# Mutating a nanobody against MliC

The target is MliC, the membrane-bound inhibitor of c-type lysozyme from Pseudochrobactrum asaccharolyticum.

Target sequence: MKIIAGTALTTLAVLFSGATAFAAPTYLSCEFSGSQVFNFALDESKGTFGVYVPASGSERSAEGTFADGKASLNEGSVAWEIDLAKNTIIRDKRMVGEKDNGTCKSITAAESGFEE

Starting nanobody, 125 residues: QVQLVESGGGVVQTGDSLMLSCTVSGHISGILAAGWFRQTPRKQREFVAAIKTKTGKEIYGNSVKGRFTVSRDNAKNMVYLRMNSLKPEDTAVYFCAVLYNDDRDSDGDDFYTYWGQGTQVTVSS

Predicted complex (target, then binder):
């Protein structure tokens, strides 16, 4: 596809691989105290919320909730809430009544450990 | 490593009580908490109640607080859920669950949940 010469377009202004933020999955790496890391794949268009654990290679995905700039998943024993504007995460460890907080950064799909 | 077997499910009427039981066997030294979750056809698996292994502290989901009681019998490795004042919205498959940290895995990065097969509770109006 061609970018239209002259700056008026629509086009697509521009259509580029990975540029369509509304449709593309978001991949995050989030770190908690003690250097514990979890990676996430967030696909609002499909409503999916993926969790990957780099330390073990474990991967899972389920239907999440996307609202008010936040992505959430209740996995039962653990519930996740990610604030996409602040790049922060809460992990709610339900069976022991404890919550902790982490910080997140954007990563690529290749860095995330999720299968494509 | 851990096996969980539920029993006690069934069909009851609104306002009834019911008690679920869960037998826990296998390598139990890594269990940090034991408890109950439930799942309805239209929702993700919901936390119901748990009891912490070391302290005996009971933790309840908001929808069941005041109506349900979790308990355990350490000598029999059993976990119980007593459900009082049952409502149609309590209809679900109830799963026994344990939160586990394998004491042979020293990195401490993962907590794993073992699940039972589930037992159906149906509350008729």
């Amino acid at each position: 596809m061609k970018i239209i010469a002259g700056t008026a377009l629509t086009t697509l202004a521009v259509l580029f691989s990975g540029a369509t933020a509304f449709a593309a999955p978001t991949y995050l790496s989030c770190e908690f105290s003690g250097s514990q890391v979890f990676n996430f794949a967030l696909d609002e268009s499909k409503g999916t919320f993926g969790v990957y654990v780099p330390a073990s290679g474990s991967e899972r995905s389920a239907e999440g909730t996307f609202a008010d700039g936040k992505a959430s998943l209740n996995e039962g024993s653990v519930a996740w809430e990610i604030d996409l504007a602040k790049n922060t995460i809460i992990r709610d460890k339900r069976m022991v009544g404890e919550k902790d907080n982490g910080t997140c950064k954007s990563i690529t799909a290749a860095e995330s450990g999720f299968e494509e | 490593q851990v096996q969980l077997v539920e029993s006690g499910g069934g069909v009851v009427q609104t306002g009834d009580s019911l008690m679920l039981s869960c037998t826990v066997s296998g390598h139990i030294s890594g269990i940090l908490a034991a408890g109950w979750f439930r799942q309805t056809p239209r929702k993700q698996r919901e936390f119901v109640a748990a009891i912490k292994t070391k302290t005996g502290k009971e933790i309840y989901g908001n929808s069941v607080k005041g109506r349900f009681t979790v308990s355990r019998d350490n000598a029999k490795n059993m976990v119980y859920l007593r459900m009082n004042s049952l409502k149609p919205e309590d209809t679900a498959v109830y799963f026994c669950a344990v939160l586990y940290n394998d004491d042979r895995d020293s990195d401490g990065d993962d907590f794993y949940t073992y699940w039972g097969q589930g037992t159906q509770v149906t509350v008729s109006s």

The site considered here spans target strands carrying Phe38, Val53, Arg60, Asn74 and Arg91, and target loops carrying Ser77, Met95 and Val96. Numbering runs sequentially along each chain, without an antibody scheme, and residues belong to the binder unless labelled as the target's. All structures and changes in binding are computed, and none has been checked by experiment. Each variant is made from the running best and compared with it.

1. Q: What do Ile59→Met in CDR2 and Leu99→Tyr in CDR3 do? A: Computed binding is about the same, so the starting design stays. Neither it nor the variant has a reliable pose on the target, so their contacts cannot be compared.

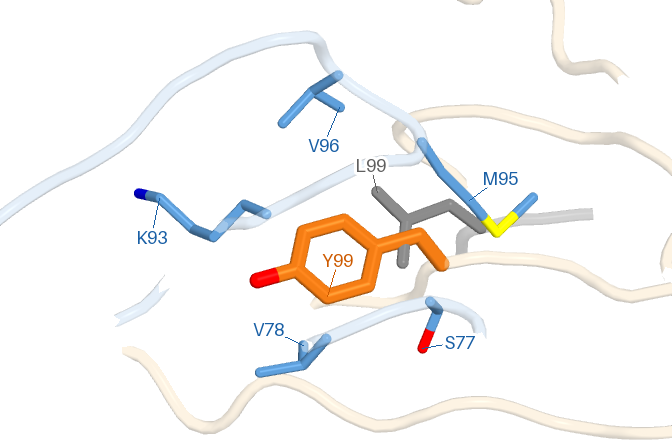
Leu99→Tyr, with the old side chain gray, the new one orange, and target residues including Ser77, Met95 and Val96 blue. Each close-up shows one of several predicted models, with close polar atoms joined by dashes; a bond that most other predictions lack is treated as absent in the text.

2. Q: How do Lys52→Ile in CDR2 and Asp110→His in CDR3 fare? A: The variant ranks worse. Two charged side chains are replaced at once, and without a trustworthy pose neither can be blamed.

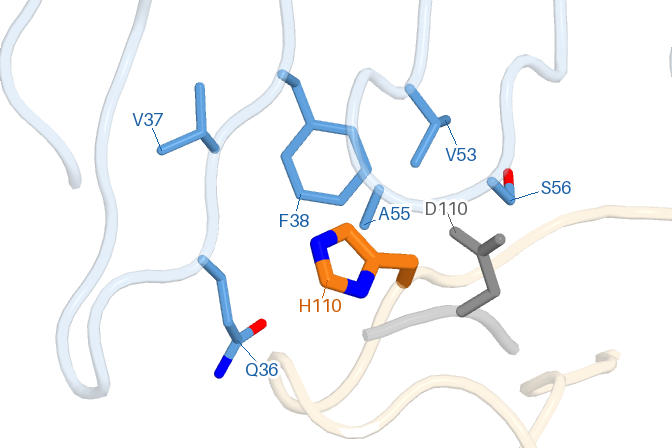
Asp110→His near target Gln36, Phe38 and Val53.

3. Q: What about Lys52→Phe alone? A: Predicted affinity is lower. Placement remains uncertain, but both variants that make this lysine hydrophobic lose ground, hinting that its charge is useful.

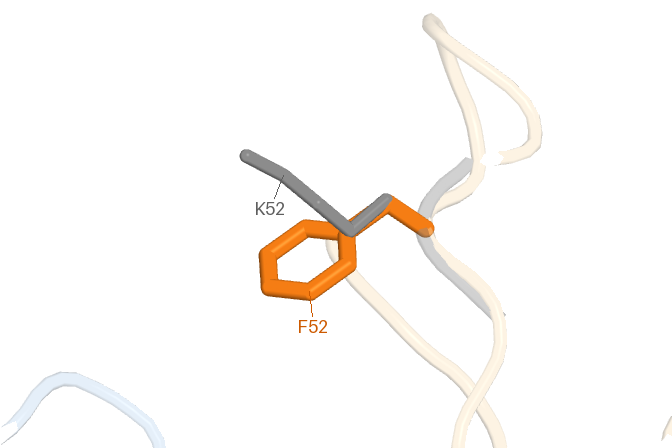
Lys52→Phe in superimposed binders, with no target residue close enough to draw.

4. Q: Does Asp109→Glu in CDR3 matter? A: The ranking hardly moves. The side chain grows by one carbon and keeps its charge, and the binder still has no dependable pose.

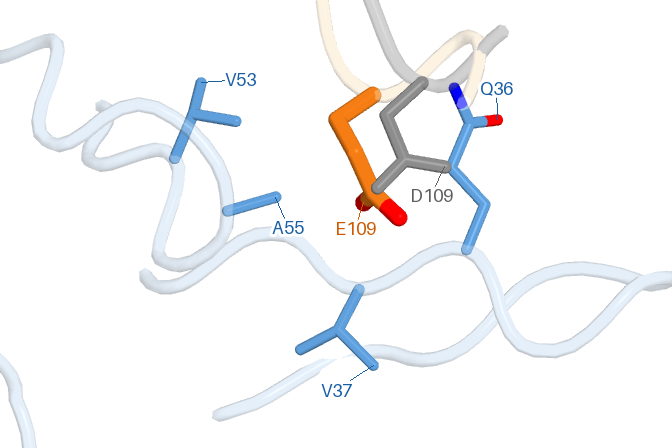
Asp109→Glu near target Gln36, Val53 and Ala55.

5. Q: What follows from Ala34→Val in CDR1 with Asp110→Glu? A: Computed binding stays about level. Both mutations add a little bulk while preserving chemical character, and the interface remains undefined.

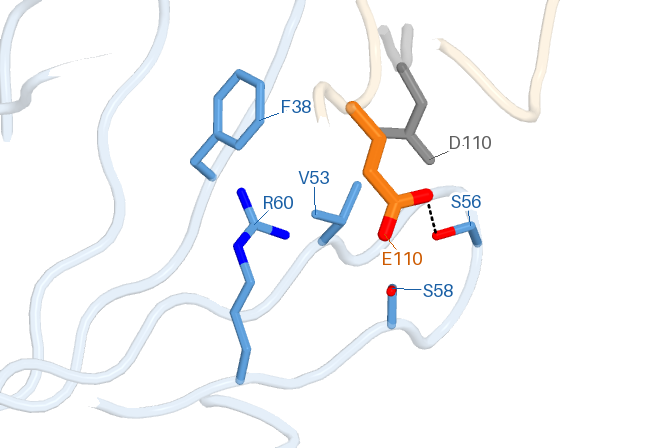
Asp110→Glu near target Phe38, Val53 and Arg60.

6. Q: How do Gly108→Tyr and Asp109→Ser in CDR3 compare? A: The calculation has no clear preference. Adding a ring and removing a charge leaves the binder's position unresolved.

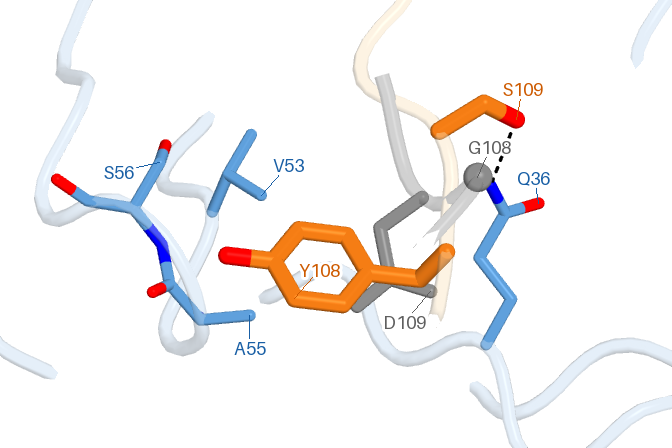
Gly108→Tyr and Asp109→Ser near target Gln36, Val53 and Ser56.

7. Q: What happens with Ala33→Trp in CDR1 and Ala50→Phe in CDR2? A: Computed binding goes down. Two large rings may crowd space that suited methyl groups, though there is no reliable pose to confirm this.

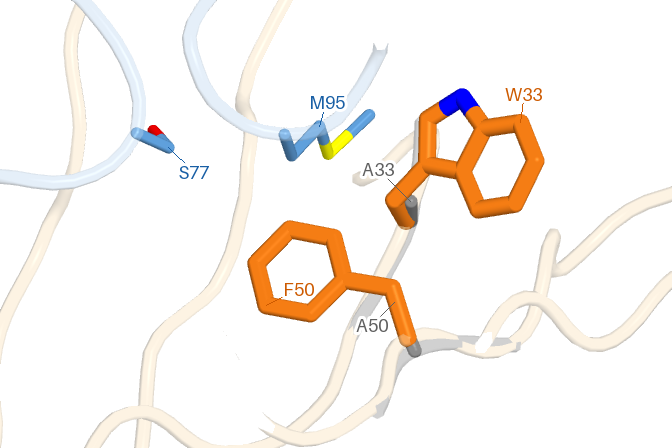
Ala33→Trp and Ala50→Phe in superimposed binders, near target Ser77 and Met95.

8. Q: And Ala33→Leu with Asp109→Gly? A: The pair is disfavored by the calculation. Bulk at position 33 is again a possible cause, but the pose is uncertain and the two effects cannot be separated.

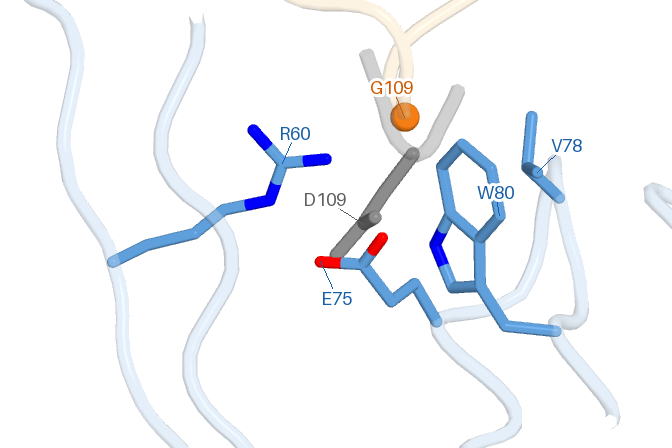
Asp109→Gly in superimposed binders, near target Arg60, Val78 and Trp80.

9. Q: What does Ala33→Thr do alongside Asp109→Glu? A: It ranks worse, leaving the starting design as the running best. No contacts can be trusted, but Asp109→Glu alone is neutral in variant 4, which points to Thr33. Every variant that enlarges Ala33 loses, suggesting limited room there.

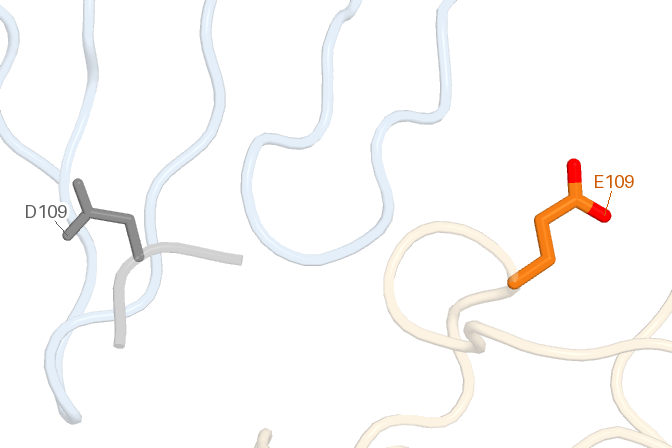
Asp109→Glu in superimposed binders, with no target residue within drawing range.

10. Q: What comes of Asp107→Ser and Tyr112→Ile, both in CDR3? A: Predicted affinity is higher, and this becomes the running best. A credible pose now appears, although Ser107 only grazes target Ala55 and Ile112 makes no consistent contact. Shedding a charge and a ring may help the loop settle, but neither mutation can be credited alone.

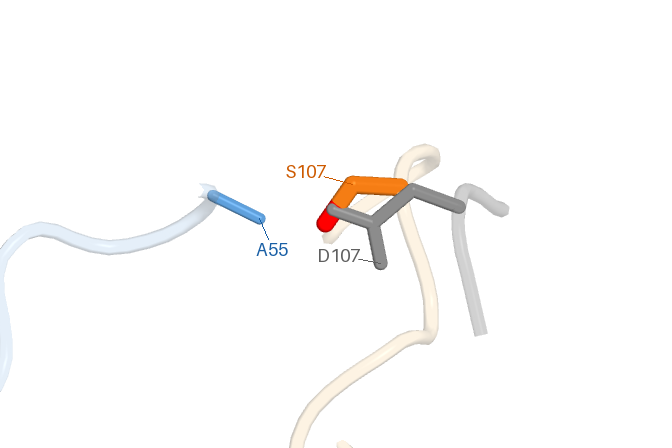
Asp107→Ser beside target Ala55.

11. Q: How do Gly35→Ile in CDR1 and Asp110→Trp fare? A: Computed binding goes down sharply. In the running best, Gly35 lightly touches target Met95 and Asp110 rests against target Val53, whereas the variant has no reliable pose. Either larger side chain could obstruct the fit.

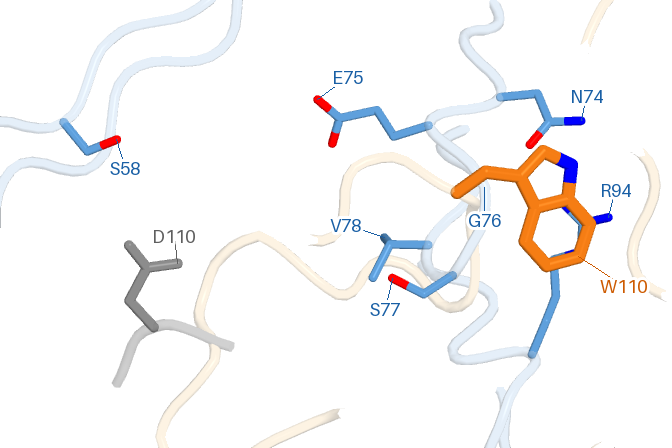
Asp110→Trp in superimposed binders, near target Asn74, Ser77 and Val78.

12. Q: What is the effect of Asn101→Pro and Asp105→Lys in CDR3? A: The variant ranks better, and both mutations are carried forward. Neither position contacts the target steadily, before or after, so the effect is probably indirect, perhaps through loop stiffness or charge. Elsewhere, Asp110 gains a salt bridge with target Lys93, Phe111 packs against target Val96, and Gln44 hydrogen-bonds to the backbone of target Glu63. In exchange, Asp110 leaves target Val53, and the Asp109 backbone loses its hydrogen bond to target Gln36.

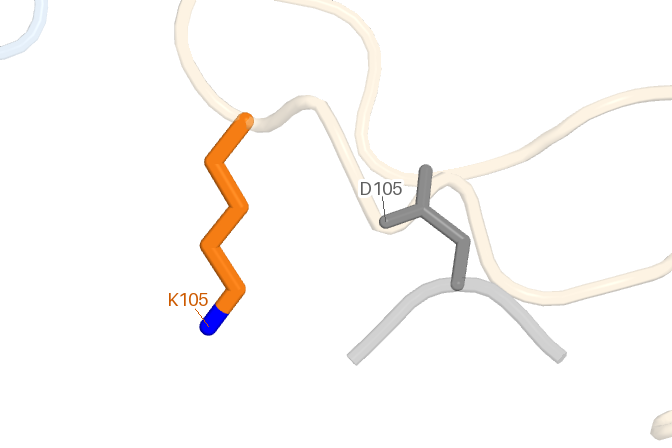
Asp105→Lys in superimposed binders, with no target residue near enough to show.

13. Q: What about Gly35→Pro with Asp109→Asn? A: Predicted affinity is far lower, and the pose becomes uncertain. Asparagine cannot keep the salt bridge from Asp109 to target Arg60, while proline may distort the binder's backbone next to target Met95. Either could contribute.

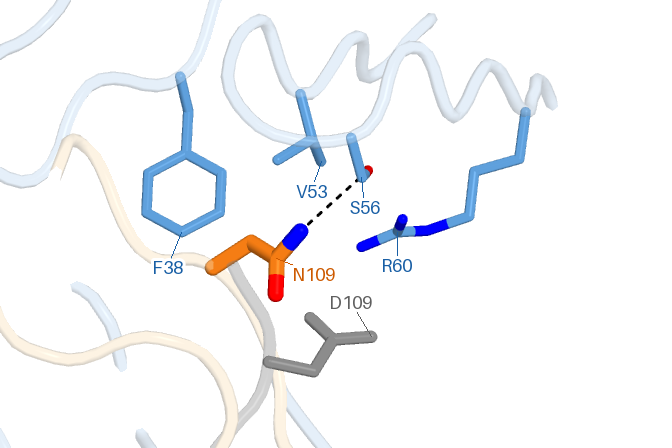
Asp109→Asn near target Phe38, Val53 and Arg60.

14. Q: What do Leu99→Lys and Ser106→Lys in CDR3 do? A: They are strongly disfavored by the calculation, and no dependable pose remains. Beforehand, Leu99 lies against target Met95, and Ser106 skims target Val53 and Ser56. Putting a charge into the hydrophobic methionine contact is a plausible cause, though it is not tested alone.

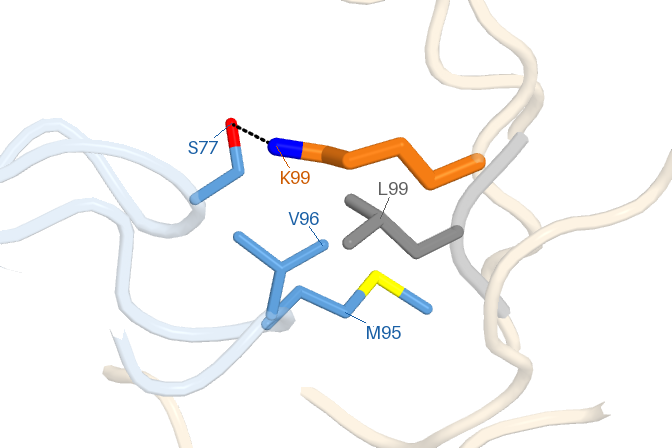
Leu99→Lys near target Ser77, Met95 and Val96.

15. Q: How does Asp109→Gly fare by itself? A: Computed binding goes up greatly, giving a new running best. Position 109 trades its salt bridge with target Arg60 for a backbone hydrogen bond to target Arg91, and the pose shifts. Asp110 now packs against target Phe38 and Val53, and Gln44 hydrogen-bonds to target Asn74, while the contacts gained in variant 12 disappear. Glycine's small size and flexibility may let the loop seat better. The same mutation appears in variant 8, so the loss there may reflect Leu33 or the earlier CDR3 sequence.

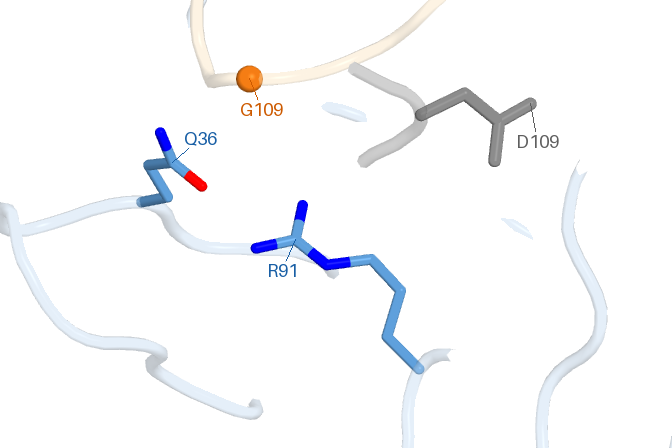
Asp109→Gly in superimposed binders, near target Gln36 and Arg91.

16. Q: What follows from Ala34→Met with Gly109→Asp? A: The variant ranks far worse. Position 34 only brushes target Met95 either way. Asp109 recovers its salt bridge with target Arg60 but loses the backbone bond to target Arg91. Asp110 leaves target Phe38 and Val53 for a salt bridge with target Lys93, and both it and the Gly108 backbone hydrogen-bond to target Gln36. Gln44 loses its bond to target Asn74. This largely undoes variant 15, implicating Asp109 without clearing Met34, and shows that added salt bridges need not raise predicted affinity.

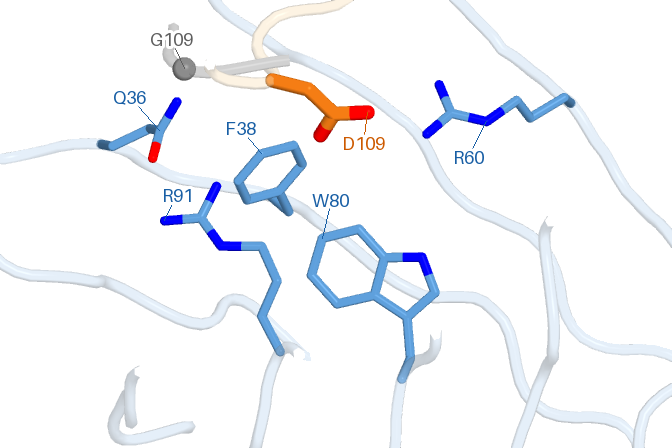
Gly109→Asp near target Gln36, Arg60 and Arg91.

17. Q: Do Ile31→Val in CDR1 and Thr113→Val in CDR3 matter? A: Predicted affinity is much lower. Position 31 has no consistent contact in either form. Thr113 hydrogen-bonds to target Ser77 and packs against it, whereas valine, similar in shape but lacking the hydroxyl, scarcely reaches it. Also lost are the packing of Phe37 on target Ser77, that of Asp110 on target Val53, and the Gln44 bond to target Asn74. The missing hydroxyl is the likelier cause, though it is not isolated.

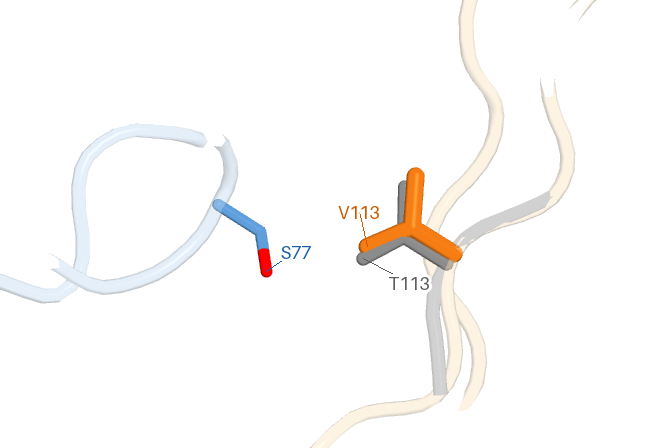
Thr113→Val beside target Ser77.

18. Q: What happens with Asp102→Glu and Ser107→Ile in CDR3? A: Computed binding is essentially unchanged, and the running best stays. Asp102 only grazes target Ser56, while the longer glutamate hydrogen-bonds to target Ser56 and Ser58. Position 107 swaps a faint contact with target Ala55 for one with target Gln36. The contacts do not explain why the new bonds bring no gain.

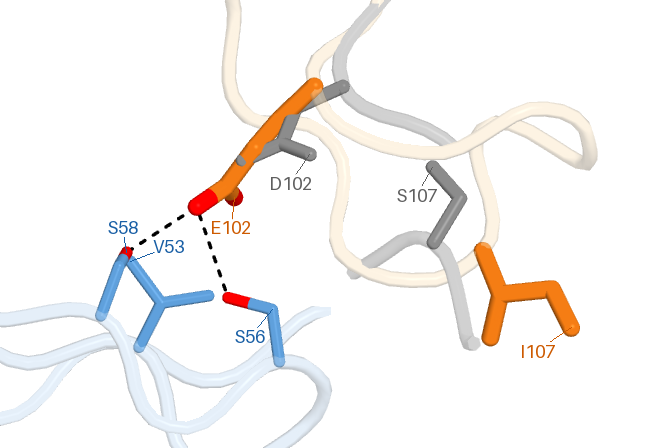
Asp102→Glu and Ser107→Ile near target Val53, Ser56 and Ser58.

The best design overall is variant 15, carrying Asn101→Pro, Asp105→Lys, Asp107→Ser, Asp109→Gly and Tyr112→Ile, all in CDR3. It ranks far better than the start, and its interface is predicted with confidence.

Final sequence: QVQLVESGGGVVQTGDSLMLSCTVSGHISGILAAGWFRQTPRKQREFVAAIKTKTGKEIYGNSVKGRFTVSRDNAKNMVYLRMNSLKPEDTAVYFCAVLYPDDRKSSGGDFITYWGQGTQVTVSS

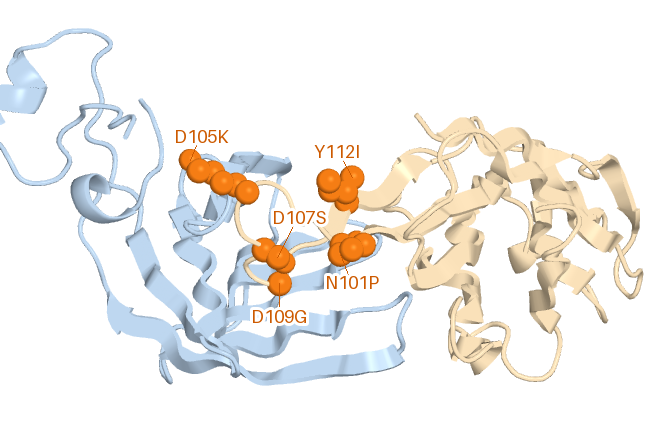
The final complex, with the target pale blue, the binder pale orange, and side chains that differ from the start as orange spheres.

The predictions favor a hydrophobic pocket around target Met95, built from small Ala33, Ala50 and Ala97 and larger Phe37, Phe47 and Leu99. Nearby, Ile59 and Lys52 cover target Val96, and the lysine forms a salt bridge with target Glu98. Aromatic Phe111 lies against target Val78 and Lys93, and Trp115 against target Gly76.

Around this core, they favor a hydroxyl at 113 for target Ser77, hydrogen bonds from Gln44 and the Arg45 backbone to target Asn74, and glycine at 109, whose backbone reaches target Arg91. Acidic Asp110 pairs with target Arg60 while resting on target Phe38 and Val53. CDR3 positions with little direct contact also appear to matter, perhaps by shaping the loop.

The calculations argue against enlarging Ala33 or Gly35, making Lys52 hydrophobic, putting a charge at 99, restoring Asp109 or removing the Thr113 hydroxyl, though most of these cautions rest on paired mutations.